Side-chain requirements of a minibinder against the YeeA methylase subunit

The starting design was an 82-residue helical minibinder that rested its fourth helix on a largely hydrophobic face of YeeA, the methylase subunit of a Pseudomonas type II restriction enzyme. Its N-terminal segment ran alongside a target strand. All structures and changes in binding described here were computed, not measured.

Target sequence: MNAVEIESAISDLALQSFDAAEFPFTFLAAFGNKDTTLKRLRAGNNNASDVPGGVLLRSNIHIAACEPGTVGETLNVLRASPATTKAKAKFILATDGQTLGSVRKPLKHRNG

Starting design: MIFSIEKLADEFLSSMSKEELEALRNGKGGDYRESITRFIEKNMKKVDIEDPDDKLAFYALVRFVLIIQVKKKLEEMEKEEQ

Computed backbone of the complex, before any changes:
Amino acid sequence: MNAVEIESAISDLALQSFDAAEFPFTFLAAFGNKDTTLKRLRAGNNNASDVPGGVLLRSNIHIAACEPGTVGETLNVLRASPATTKAKAKFILATDGQTLGSVRKPLKHRNG
Amino acid sequence: MIFSIEKLADEFLSSMSKEELEALRNGKGGDYRESITRFIEKNMKKVDIEDPDDKLAFYALVRFVLIIQVKKKLEEMEKEEQ
């Protein structure tokens, strides 16, 4: 997967109407996650997310598509999630399709 | 320490005119594709992202954040035109 392919996929995703149920999987596909990985996450067997509407890709990202106006709250839930920490997700993303919050977790774990 | 991807995107967009933002929103941003790519790569180095899968995720995240923020900035400008 290269930068041009990712840009194209993300642009296409952003031009579409926001589909909260499908967004996490379409986003993960946009940077080269394989169909077999996405199928397992959809089935719930490999999705360790503890957040409603959440999709957690181990060692990578914890995504939650949420209701309008709840992005800030959802981002805080993702940051505090035991699943985010246990799965060692490096990024979190909360979005309602109109706004978002996204954070890279620090490489060093904070003591706070 | 928390690293905000939104703040990175805001830095990139802070100097753009309405016309430039419109080009990005409308998918006609071919002239900006390379500069967006360079900005993202520069920031991967700043935040010490080395794992190939992390680089791909970071690229997708920043690109998505940029698009959402472009839409938001243009909506704010259009409301102020009244």

Binder Ala57, Ala60, Leu61 and Phe64 covered a surface that included target Ile10, Phe27, Phe31 and Phe91. Binder Phe3 and Ile5 paired through their backbones with target Arg104 and Ser102. Each candidate was compared with the template, the best design up to that point.

The first candidate, A57E/R63L/F64Y/I68V, ranked worse than the starting design. Binder Leu63 could not keep the arginine's salt bridge to target Glu7, and Tyr64 left target Phe27 for Leu13 and Ala14. Either loss may have outweighed the new hydrogen bond from binder Glu57 to target Asn60.

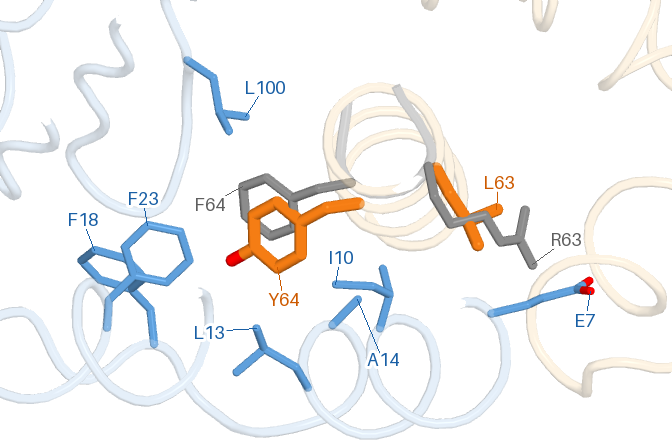
F64Y and R63L near target Glu7, Ile10 and Phe23, with old side chains in gray, new ones in orange and target residues in blue. Throughout, dashed lines are the polar contacts of just the one model drawn; only those that persist from model to model count as bonds in the text.

R33H/D54N/L56R/A60K was computed to be strongly unfavorable. Salt bridges to target Glu7 and Lys90 disappeared, binder Arg56 made no stable contact, and Lys60 lost the alanine's packing against target Ile10 and Phe27. A long, charged side chain plausibly suited that hydrophobic site poorly, although its effect was not isolated.

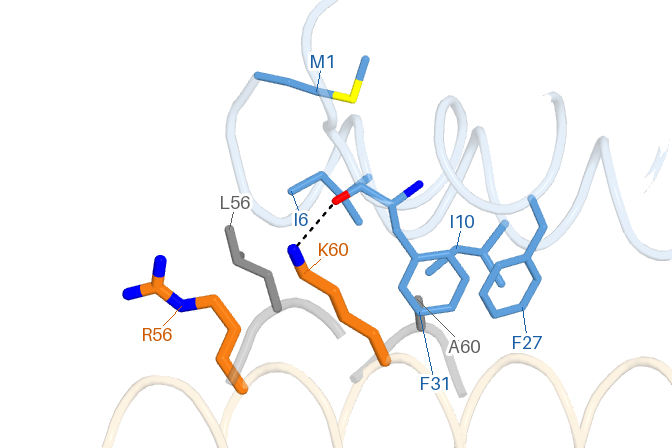
A60K and L56R with target Ile6, Ile10, Phe27 and Phe31.

With F3V, predicted binding was essentially unchanged. The valine gave up the ring's packing on target Arg104 but kept the backbone hydrogen bond, suggesting that the ring contributed little.

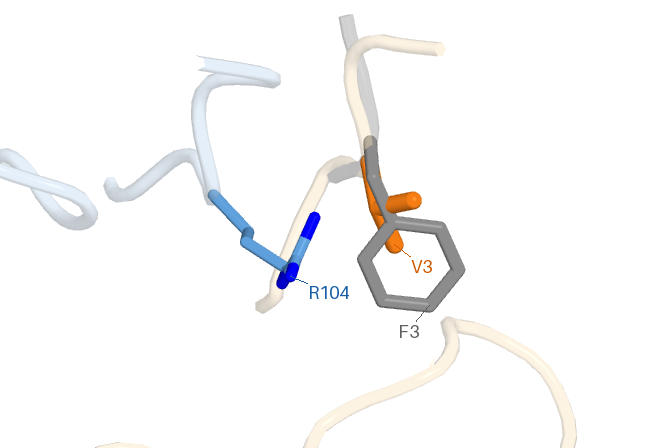
F3V beside target Arg104.

I5E/I68L was expected to reduce affinity sharply. Binder Glu5 still hydrogen-bonded to target Ser102, but the backbone pairing was lost both there and at Arg104, while Leu68 only grazed target Leu100. Disruption of the strand pairing was a likely cause.

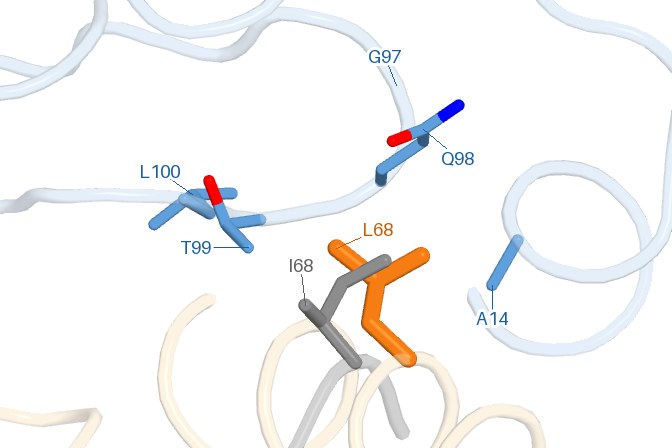
I68L near target Ala14 and the segment from Gly97 to Leu100.

D54N on its own ranked level with the template. Hydrogen bonds to target Ser59 and Asn60 replaced the salt bridge to Lys90, apparently an even exchange. This mutation was therefore unlikely to explain the earlier setback of R33H/D54N/L56R/A60K by itself.

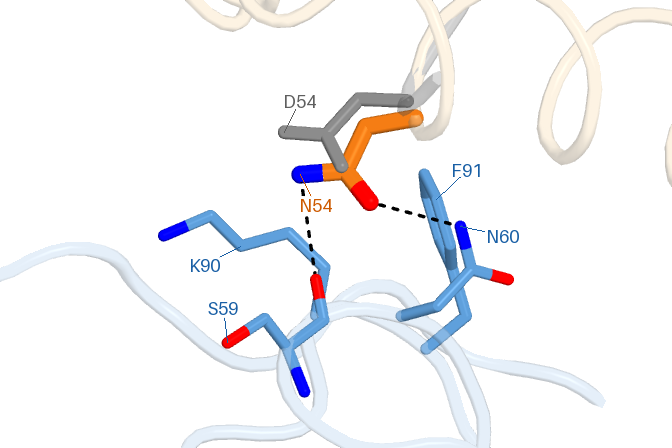
D54N among target Ser59, Asn60, Lys90 and Phe91.

F64N underperformed severely in silico. The phenylalanine had lain against target Ile10, Phe23, Phe27 and Leu100, whereas with asparagine the binder could not be placed reliably. A small polar amide presumably could not fill this pocket, pointing to the ring as an anchor.

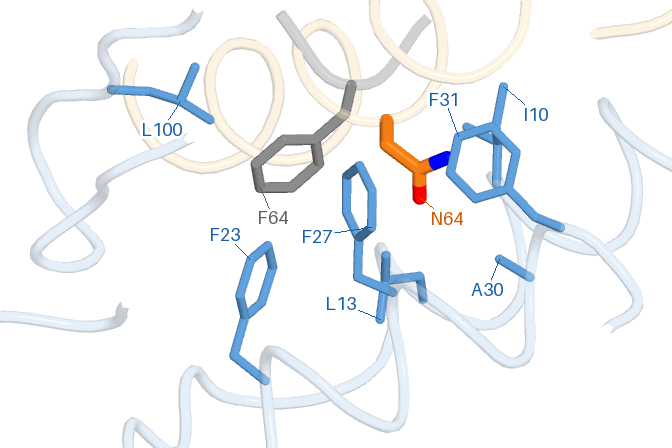
F64N with target Ile10, Phe23, Phe27 and Leu100.

Predicted binding was improved by I2E. The glutamate retained the isoleucine's packing against target Arg79 and Val103 and added a salt bridge to Arg79, the probable source of the gain. This candidate became the template.

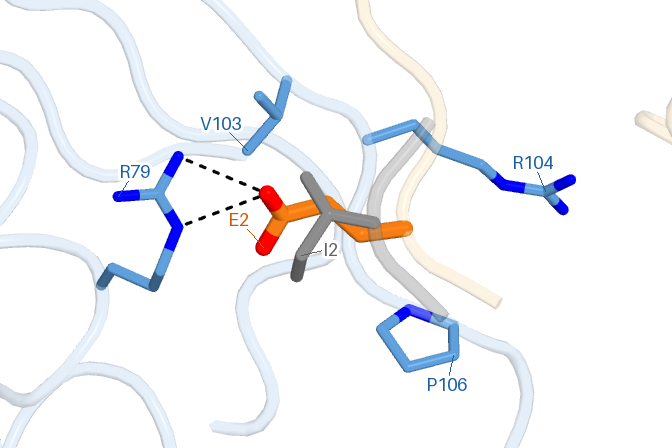
I2E beside target Arg79 and Val103.

Y59F made no appreciable difference to the ranking. Both rings packed against target Ala3 and Ile6, so the hydroxyl appeared dispensable. The template was retained.

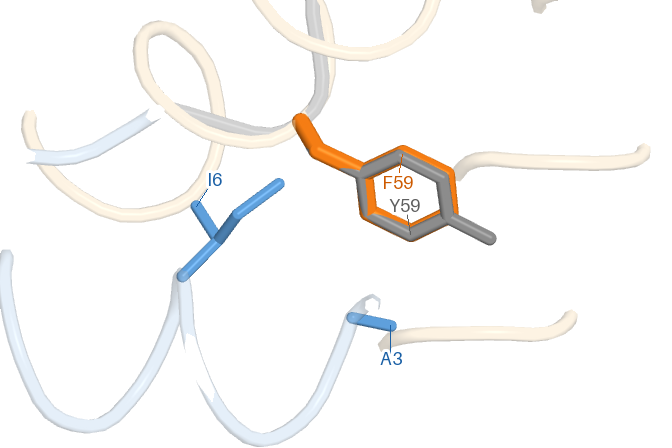
Y59F against target Ala3 and Ile6.

M1S/E6P/L56K/Y59F outperformed the template in silico, and all four mutations were carried forward. Binder Pro6 packed on target Leu100 and Ser102, replacing the glutamate's contact with Gly101 and its hydrogen bond to the Ser102 backbone. Proline may also have stiffened the start of the first helix. Binder Lys56 preserved the leucine's contacts with target Ile6 and Phe31, while residue 1 remained peripheral. Y59F alone had been neutral, but the gain could not be assigned among the mutations.

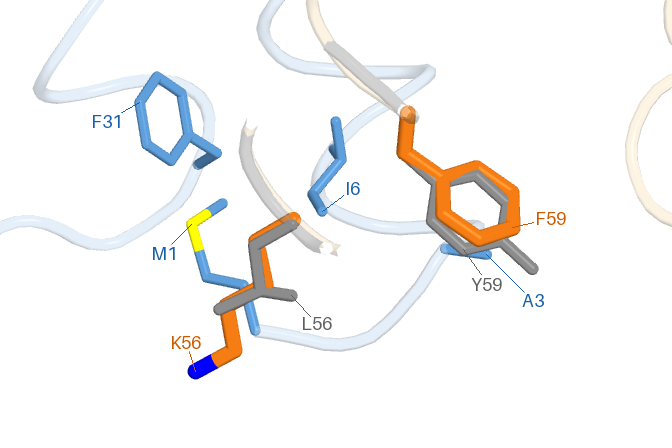
L56K and Y59F near target Ala3, Ile6 and Phe31.

S4Y/R33H/I49V/A60F ranked far worse. Binder Phe60 spread toward target Ala3, Ile6 and Glu7 but lost Phe27, Val49 no longer reached target Phe91, and His33 offered Glu7 a hydrogen bond in place of a salt bridge. Together with A60K, this suggested limited room at binder position 60, although both candidates also carried R33H.

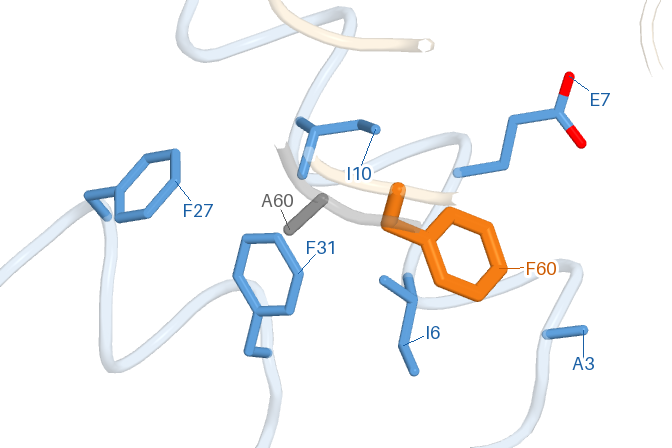
A60F among target Ile6, Ile10, Phe27 and Phe31.

For A57Y/I68Y, predicted binding was greatly reduced. Binder Tyr57 gained a hydrogen bond to target Asn60, and Tyr68 gained others to target Thr95, Gly97 and Gln98. However, binder Val47, Ile49 and Asp53 lost their respective contacts with target Arg104, Phe91 and Asn60. The larger rings may have displaced the binder.

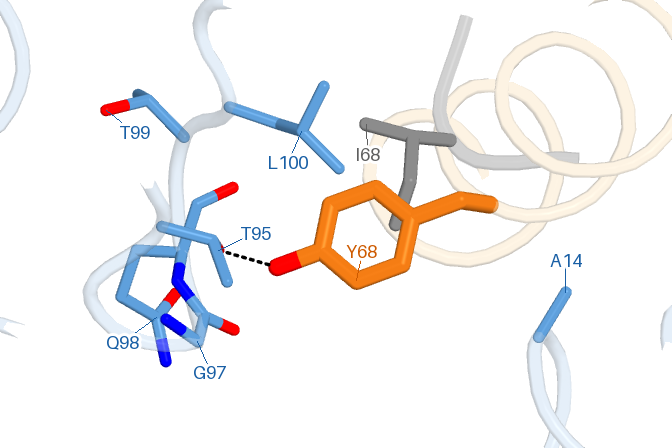
I68Y near target Thr95, Gly97, Gln98 and Leu100.

E2K/I68W was likewise computed to be highly unfavorable. Binder Lys2 put a positive charge beside target Arg79, where the salt bridge had been. Trp68 reached target Gly97 as well as Leu100, and the contacts of binder Val47, Ile49 and Asp53 were again lost. Repulsion and bulk could both have contributed.

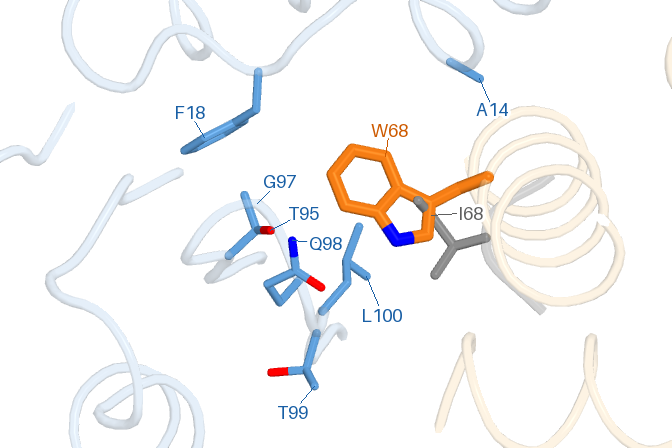
I68W near target Gly97 and Leu100.

The candidate S1I/F3E ranked far below the template. Binder Glu3 kept the backbone hydrogen bond to target Arg104 and added a salt bridge, while Ile1, like the serine, only brushed target Pro106. These contacts did not explain the decline.

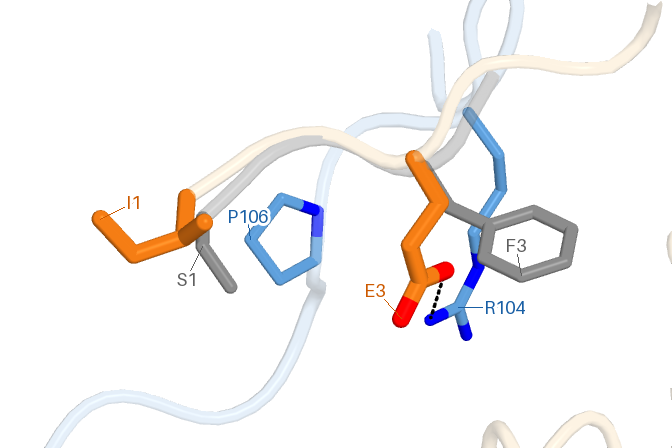
F3E and S1I beside target Arg104 and Pro106.

D48G/V65A was expected to enhance affinity and became the template. Binder residue 48 remained marginal to target Arg104, and Ala65 kept the valine's contact with target Leu100. Nearby, binder Phe64 traded target Leu100 for Thr95, and Ile68 gained target Thr99. The smaller side chain may have let the helix settle differently, or glycine may have eased the preceding loop.

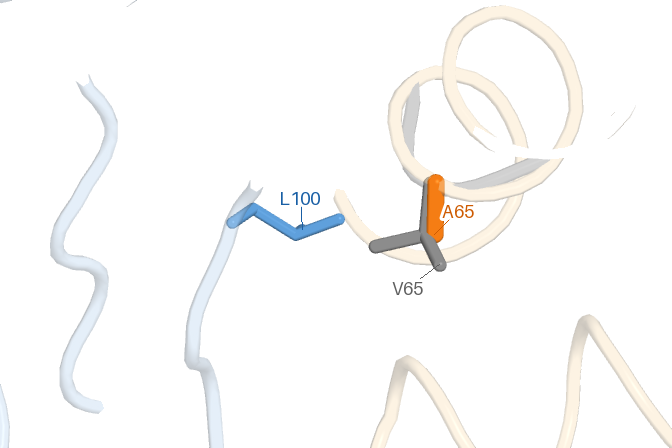
V65A against target Leu100.

S1M/E2D/P6E/F64Y underperformed in silico. Binder Asp2 kept the salt bridge to target Arg79 but no longer packed against it, and positions 1 and 6 reverted to their starting residues. Tyr64 made the same contacts as phenylalanine, although its hydroxyl may have been costly in a hydrophobic pocket. No single cause could be identified.

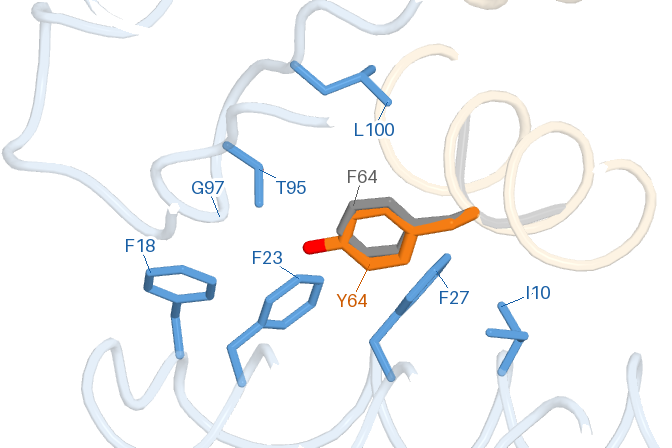
F64Y among target Ile10, Phe23, Phe27 and Thr95.

D53N left predicted binding about the same and was not adopted. The hydrogen bond to target Asn60 came from the binder's backbone and survived, which probably made the side-chain charge unimportant.

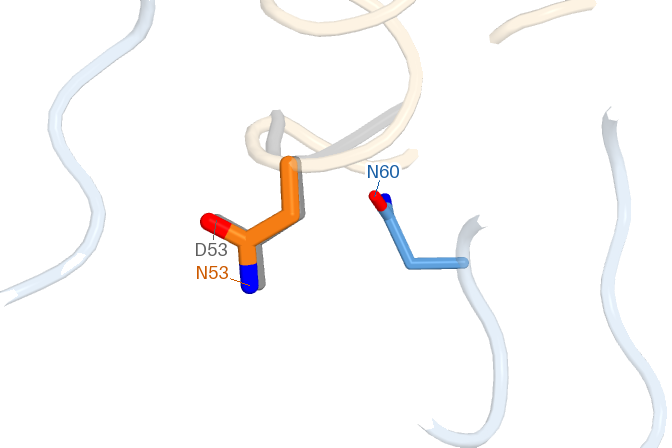
D53N beside target Asn60.

The best design overall was thus M1S/I2E/E6P/D48G/L56K/Y59F/V65A. It ranked far better than the starting design, and its interface was predicted with confidence.

Final design: SEFSIPKLADEFLSSMSKEELEALRNGKGGDYRESITRFIEKNMKKVGIEDPDDKKAFFALVRFALIIQVKKKLEEMEKEEQ

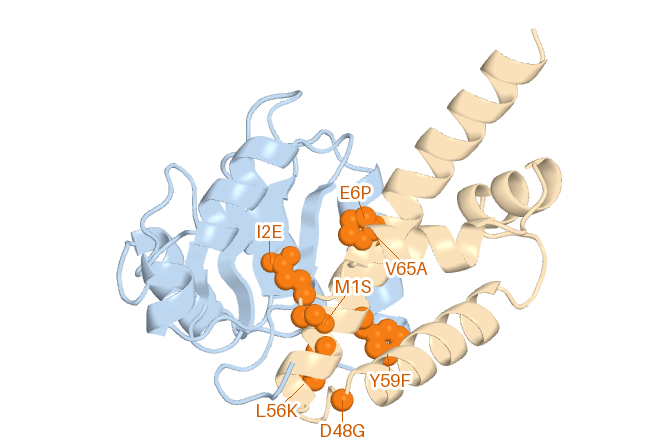
The final complex, with the target in pale blue, the binder in pale orange and side chains that differ from the start as orange spheres.

Taken together, the predictions favored a hydrophobic fourth helix, with binder Phe64 against target Ile10, Phe23 and Phe27, Leu61 against target Phe27, Phe91 and Leu93, and small residues at binder positions 57, 60 and 65. At the edge, they favored glutamate at binder position 2 facing target Arg79, and intact backbone pairing from binder positions 3 and 5 to target Arg104 and Ser102. The best design also held binder Pro6 beside target Leu100, Arg33 opposite target Glu7, and Ile68, for which no replacement succeeded. Valine at binder position 3, asparagine at 53 or 54, and either tyrosine or phenylalanine at 59 were tolerated.

The clearest thing to avoid was a small polar residue at binder position 64. On the weaker evidence of combined mutations, the predictions also disfavored larger side chains at 57, 60 and 68, tyrosine at 64, histidine at 33, glutamate at 3 or 5, and a positive charge facing target Arg79. Added hydrogen bonds and salt bridges did not in themselves ensure better predicted binding.